Changing a minibinder against a nucleoside 2-deoxyribosyltransferase-like protein

A tyrosine projects from a helix at the heart of this binding site, one turn from a tryptophan. The target is a nucleoside 2-deoxyribosyltransferase-like protein from Pseudomonadota, and the binder is a 64-residue minibinder that meets it with its first and third helices.

Target sequence: MAQRWLVEEARDQLMGLGLHVFSPVHDVGKGPASVVAPLDLAGLDSSDRVFAIVDGLDAGTIFEVGYARKLGLPVYCYGETIDPEDSKMITGSGCHLIADFATAIYHTAWKC

Starting binder: MSKKEAPKRLTLSSEYAKAGRFKDAKRLARALLRAARKRKDPKMVKFFRYLLRKYKRIEAEEAQ

The two are predicted to dock like this:
Amino acid sequence: MAQRWLVEEARDQLMGLGLHVFSPVHDVGKGPASVVAPLDLAGLDSSDRVFAIVDGLDAGTIFEVGYARKLGLPVYCYGETIDPEDSKMITGSGCHLIADFATAIYHTAWKC
Amino acid sequence: MSKKEAPKRLTLSSEYAKAGRFKDAKRLARALLRAARKRKDPKMVKFFRYLLRKYKRIEAEEAQ
């Protein structure tokens, strides 16, 4: 949301590396919550990994990260500005928290 | 170079770039690119070319 150009770069790089990318911004867009949320969650249900930008701690993003971890999906979180105390749920739930954008893309694309 | 070892050098190159050490960042990116080409891994070649271009772009932006 606040970092749309970064979301687009991530999508472009992951697609360029051969991944099929579901993006809530691009594939669902705007709309009433009763429409948008089910579609976003359905996208997660059909995914085998997640890349998430967690700087700013957007509530929607953090909710989706939690949902993905409940599904057992590997979650690769990119975040440079998160206080370690604020990241306990992210790292403690088994997410990979990565402070470098290109490194986060690499981990996502190679699922490592 | 293994898929698991590449992220360590990638991260180091990013640390150099964040420190303004763009020559060091680019040197590591070129080494990663050479290794990918030697292994004939087109996906890694594409990714490390992107990385090198990114460092050149950031360097140019910070020079102005």

That tyrosine is the target's Tyr106, and the tryptophan is Trp110. Each trial makes one change to the template, the best design so far. All structures and effects on binding come from computer modelling, with nothing measured in the laboratory.

Q: Binder Leu10, in helix 1, rests against target Ala102, Thr103 and Tyr106. What does L10P do?

A: It is predicted to diminish binding greatly, leaving no reliable binding arrangement. Proline lacks leucine's reach and a backbone NH, so it probably both removes packing and disturbs the helix.

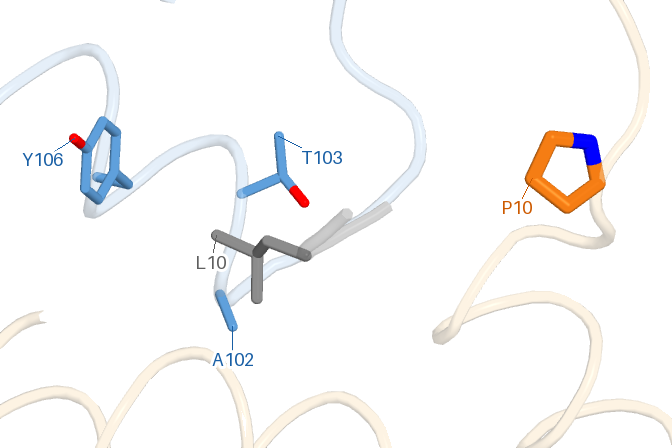
L10P overlaid on the template's pose, with the old side chain gray, the new one orange, and target Ala102, Thr103 and Tyr106 blue. Only one of the repeated predictions is pictured each time, with dashes for its possible hydrogen bonds; the description keeps to bonds found in a majority of the models.

Q: Binder Ser13, also in helix 1, makes no consistent contact with the target. How does S13A fare?

A: The result is a predicted loss. Alanine makes no consistent contact either, while binder Thr11 gains a backbone hydrogen bond to target Thr103 and binder Leu10 loses target Ala102. A small shift of the helix may be responsible.

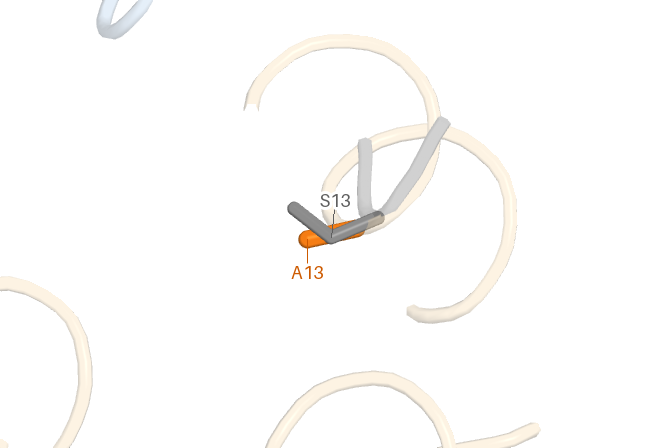
S13A, with no target residue near enough to draw.

Q: In helix 3, binder Met44 lies against target Tyr106 and Trp110. What follows from M44Y?

A: This change is predicted to diminish binding. The tyrosine touches target Leu17 and Tyr106 but not Trp110. Binder Lys43 also loses Trp110, and binder Lys46 loses its hydrogen bond and packing with target Gly16. A rigid ring may fit here less easily than flexible methionine.

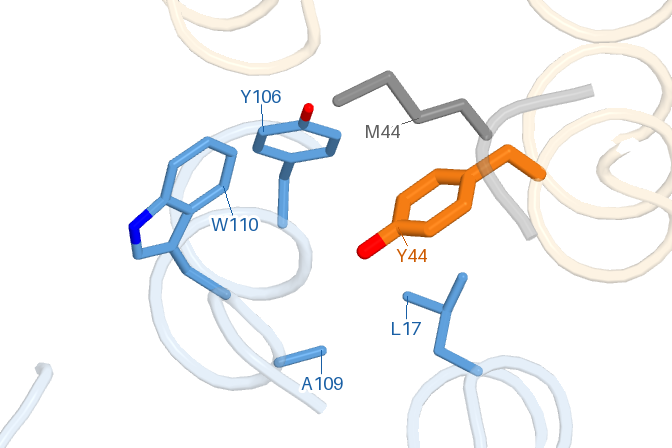
M44Y with target Leu17, Tyr106, Ala109 and Trp110.

Q: L10Q puts an amide where the binder's leucine meets target Ala102, Thr103 and Tyr106. What is the effect?

A: A large predicted loss follows, and the binder cannot be placed with confidence. Glutamine suits helices, so the likely problem is a polar group in a spot that favors nonpolar packing.

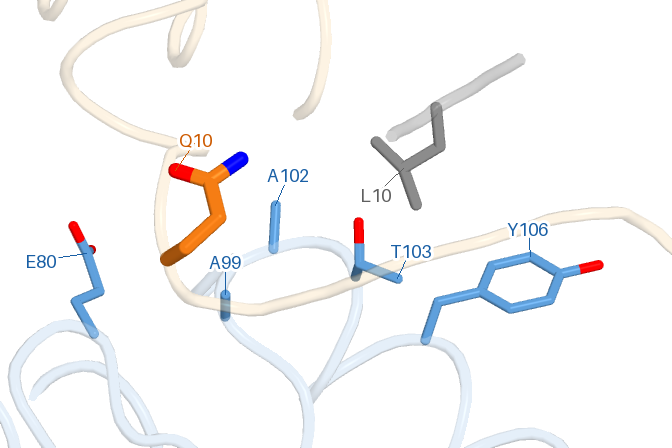
L10Q overlaid on the template's pose, near target Ala102, Thr103 and Tyr106.

Q: Binder Lys43, in helix 3, leans on target Leu17 and Trp110. What happens with K43L?

A: It is predicted to boost binding, and K43L enters the template. Leucine keeps only the Leu17 contact, but binder Asp41, in the nearby loop, gains a hydrogen bond to Trp110. Binder Lys46 and Tyr50 stop packing against target Gly16 and Gln13, respectively. An uncharged side chain plausibly suits this hydrophobic patch better.

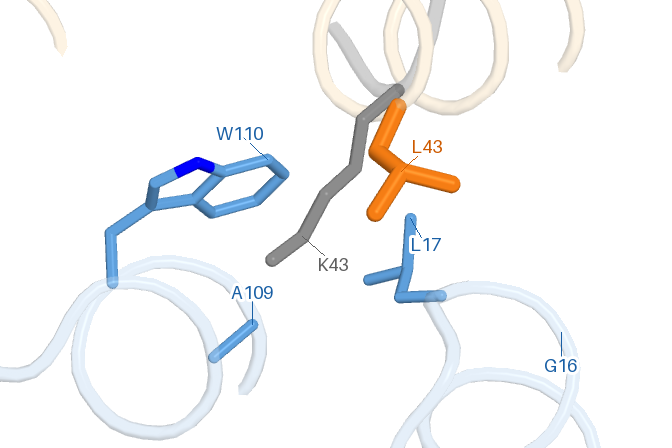
K43L with target Gly16, Leu17, Ala109 and Trp110.

Q: Early in helix 1, binder Lys3 makes a backbone hydrogen bond to target Tyr106 and touches Trp110. What does the charge reversal K3E bring?

A: It brings a predicted loss. Glutamate keeps the backbone bond but loses Trp110, as do binder Asp41 and Phe47, while binder Tyr50 regains target Gln13. The shorter, acidic side chain may cover the tryptophan ring less well.

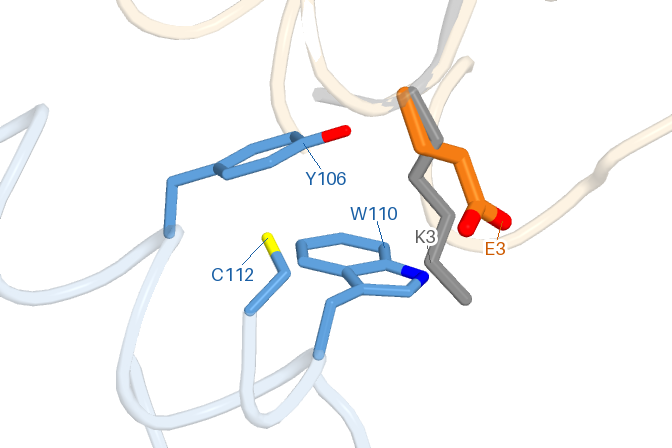
K3E with target Tyr106, Trp110 and Cys112.

Q: K3W replaces that same lysine, beside target Tyr106 and Trp110, with a large aromatic residue. How does it compare?

A: Binding is predicted to diminish. The tryptophan contacts target Tyr106, Trp110 and Cys112, and binder Tyr50 regains target Gln13, but the backbone hydrogen bond disappears. The added packing may not repay the cost of accommodating the ring.

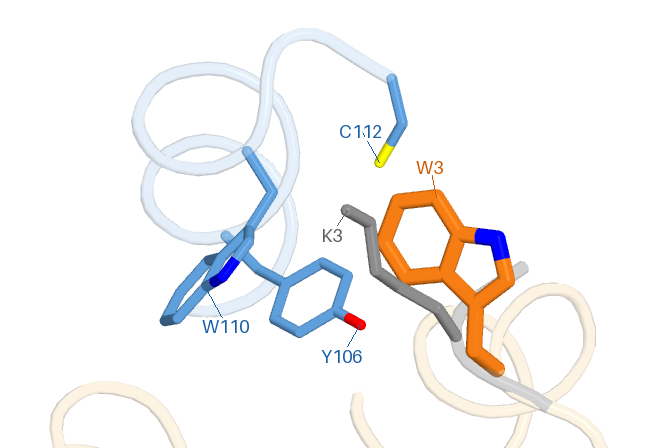
K3W with target Tyr106, Trp110 and Cys112.

Q: Binder Ser14, in helix 1, forms a hydrogen bond with Asp100 in a target loop. What does S14Y do?

A: The predicted loss is large, with no dependable model of the complex. Tyrosine also has a hydroxyl, but carries it much farther out, on a ring that probably crowds this spot.

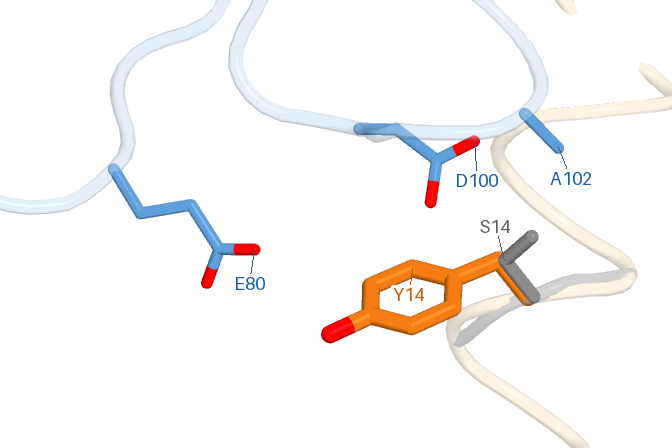
S14Y overlaid on the template's pose, with target Glu80, Asp100 and Ala102.

Q: Binder Ala6, in helix 1, touches target Tyr106. What comes of A6I?

A: It gives a predicted gain, so the template now carries A6I+K43L. Isoleucine stays against Tyr106, and binder Leu43 reaches target Trp110. Binder Lys3 loses both its contacts, and binder Met44 leaves Tyr106. The larger nonpolar side chain probably covers the tyrosine ring more fully, outweighing those losses.

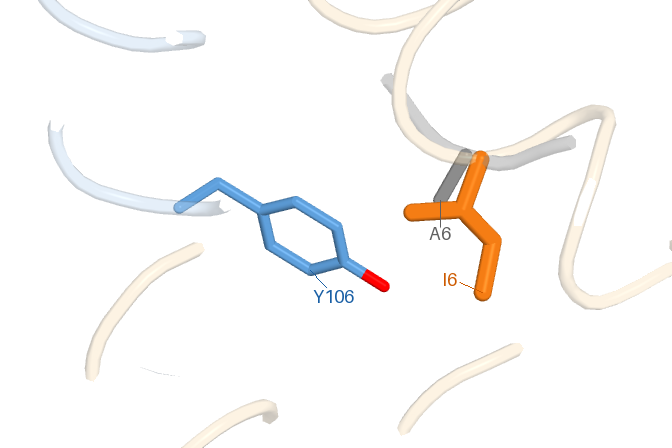
A6I with target Tyr106.

Q: Binder Tyr16, in helix 1, has no lasting contact with the target. What is the effect of Y16D?

A: It is predicted to diminish binding sharply, and no trustworthy bound arrangement emerges. Interface contacts do not explain this. The tyrosine may support the binder's own fold, which aspartate, charged and a poor helix former, could unsettle.

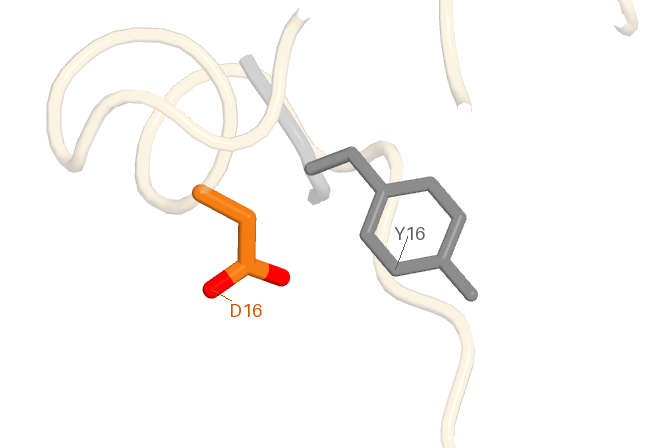
Y16D overlaid on the template's pose, with no target residue near enough to draw.

Q: From helix 3, binder Phe47 nestles among target Leu17, Ile105, Tyr106 and Trp110. How does F47N fare?

A: This is a large predicted loss, and the binder's position becomes uncertain. Small, polar asparagine presumably cannot fill the hydrophobic space that the phenyl ring occupies.

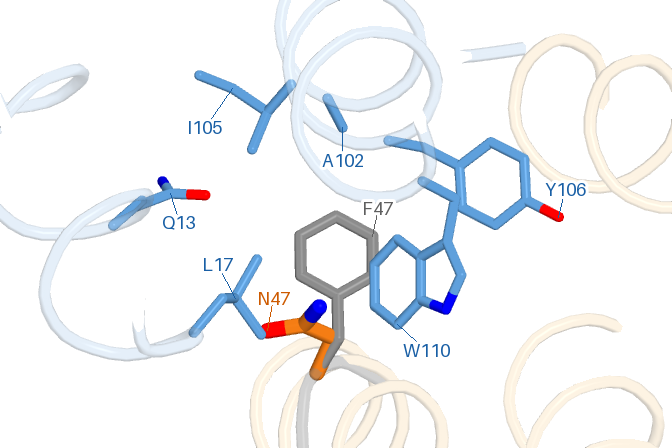
F47N overlaid on the template's pose, among target Leu17, Ile105, Tyr106 and Trp110.

Q: L10R sets a long, positively charged side chain where binder Leu10 meets target Ala102, Thr103 and Tyr106. What results?

A: Binding is predicted to diminish greatly, again without a reliable placement. Together with proline and glutamine, arginine suggests that this position depends on leucine's nonpolar character and shape.

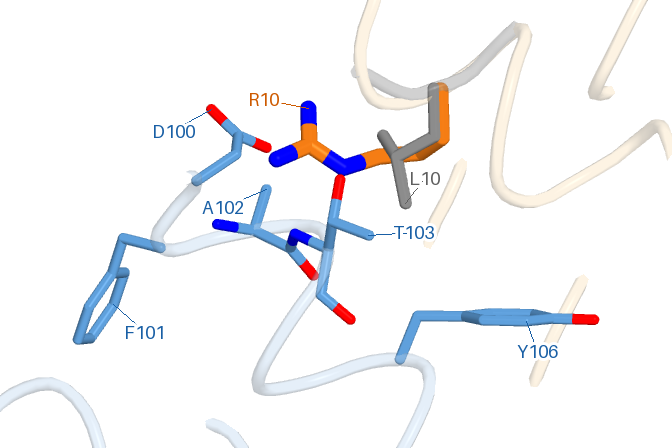
L10R overlaid on the template's pose, near target Asp100, Ala102, Thr103 and Tyr106.

Q: Binder Thr11, in helix 1, makes side-chain and backbone hydrogen bonds with target Thr103. What does T11L do?

A: Predicted binding is about the same, and the template keeps threonine. Leucine gives up those bonds and lies against target Asp100, which also gains a salt bridge from binder Lys18. Binder Met44 regains target Tyr106, while binder Leu43 loses target Trp110. These exchanges appear to balance.

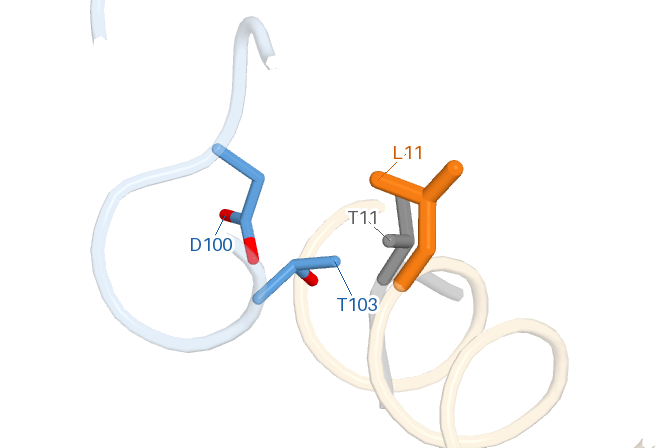
T11L with target Asp100 and Thr103.

Q: Binder Tyr50, in helix 3, only grazes target Glu9 and Gln13 in the current template. What follows from Y50L?

A: The change is essentially neutral for predicted binding and is not kept. Leucine finds no regular partner on the target. Again binder Met44 picks up target Tyr106 and binder Leu43 drops target Trp110. The tyrosine's marginal contacts probably contribute little.

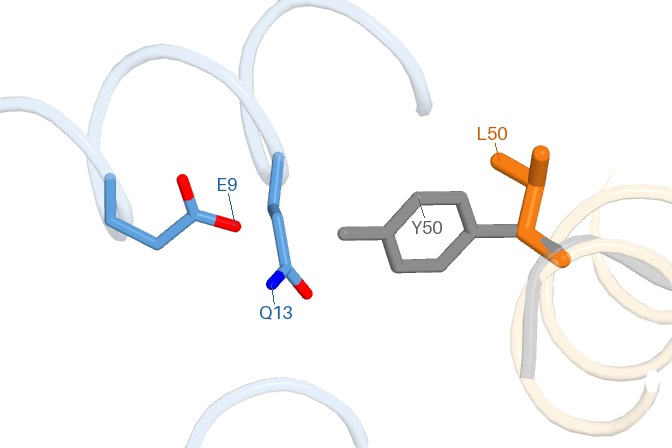
Y50L with target Glu9 and Gln13.

Q: Binder Pro7, in helix 1, sits against target Tyr106 and His107. What happens with P7V?

A: A large predicted loss results, although valine touches the same residues. Binder Thr11 loses its backbone bond to target Thr103, and binder Leu43 and Phe48 lose target Trp110 and Tyr106, respectively, while binder Met44 regains Tyr106. Proline's ring may set a local geometry that seats the rest of the interface.

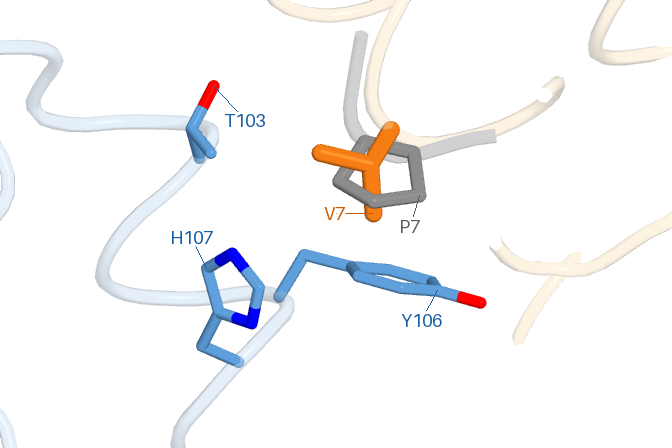
P7V with target Thr103, Tyr106 and His107.

Q: Binder Ile6 rests on target Tyr106. How does I6N, with a polar side chain of similar length, compare?

A: It is predicted to diminish binding, so isoleucine stays. Asparagine both touches Tyr106 and hydrogen-bonds to it, and binder Lys3 and Met44 recover their earlier contacts. However, target Trp110 loses its hydrogen bond with binder Asp41 and its packing with binder Leu43. Since isoleucine outdoes both alanine and asparagine, nonpolar bulk seems more useful here than an added hydrogen bond.

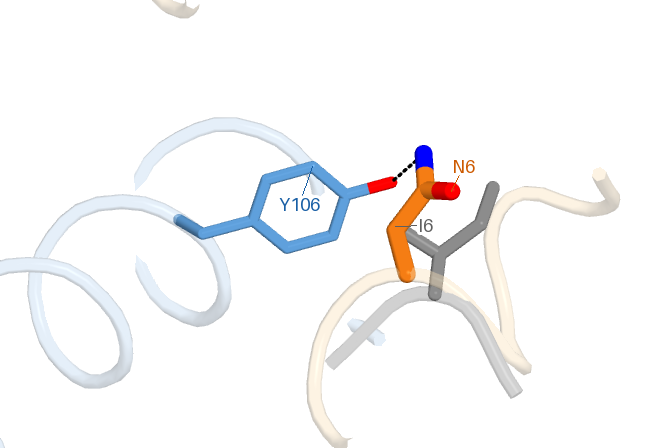
I6N with target Tyr106.

The best design overall is A6I+K43L, a large predicted gain over the starting binder, with a confidently modelled interface.

Final binder: MSKKEIPKRLTLSSEYAKAGRFKDAKRLARALLRAARKRKDPLMVKFFRYLLRKYKRIEAEEAQ

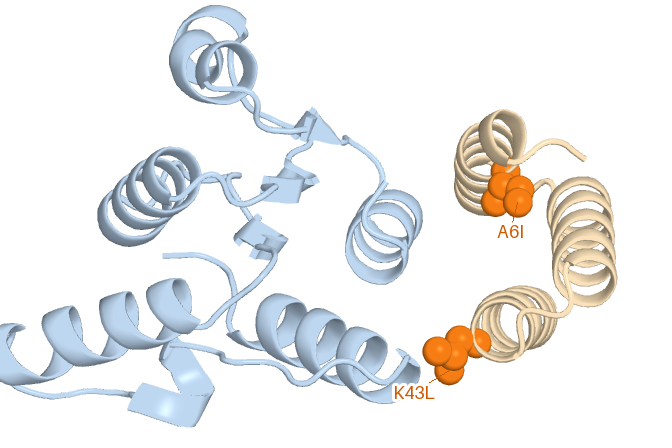
The whole final complex, with the target pale blue, the binder pale orange, and the A6I+K43L side chains as orange spheres.

The predictions favor a binder that surrounds target Tyr106, Trp110 and Leu17 with well-fitted nonpolar side chains. On binder helix 1, that means isoleucine at position 6, proline at 7 and leucine at 10. On helix 3, it means leucine at 43, methionine rather than tyrosine at 44, and phenylalanine at 47. Binder Phe48 also touches the target's tyrosine, though no trial tests it.

Around this core, the predictions favor a small hydrogen-bonding residue at binder position 14, where serine meets target Asp100. The modelled interface also pairs binder Lys18, Asp41 and Lys46 with target Glu80, Trp110 and Gly16, respectively, but their individual worth is untested. Binder positions 11 and 50 each accept leucine with little predicted effect.

The changes to avoid, by these predictions, are polar side chains at binder positions 6, 10 and 47, proline at 10, valine at 7, and a bulky ring at 14. Binder Lys3, Ser13 and Tyr16 are also preferred to the replacements tried, even though none has a steady contact in the final interface, so a residue that does not touch the target is not necessarily free to change.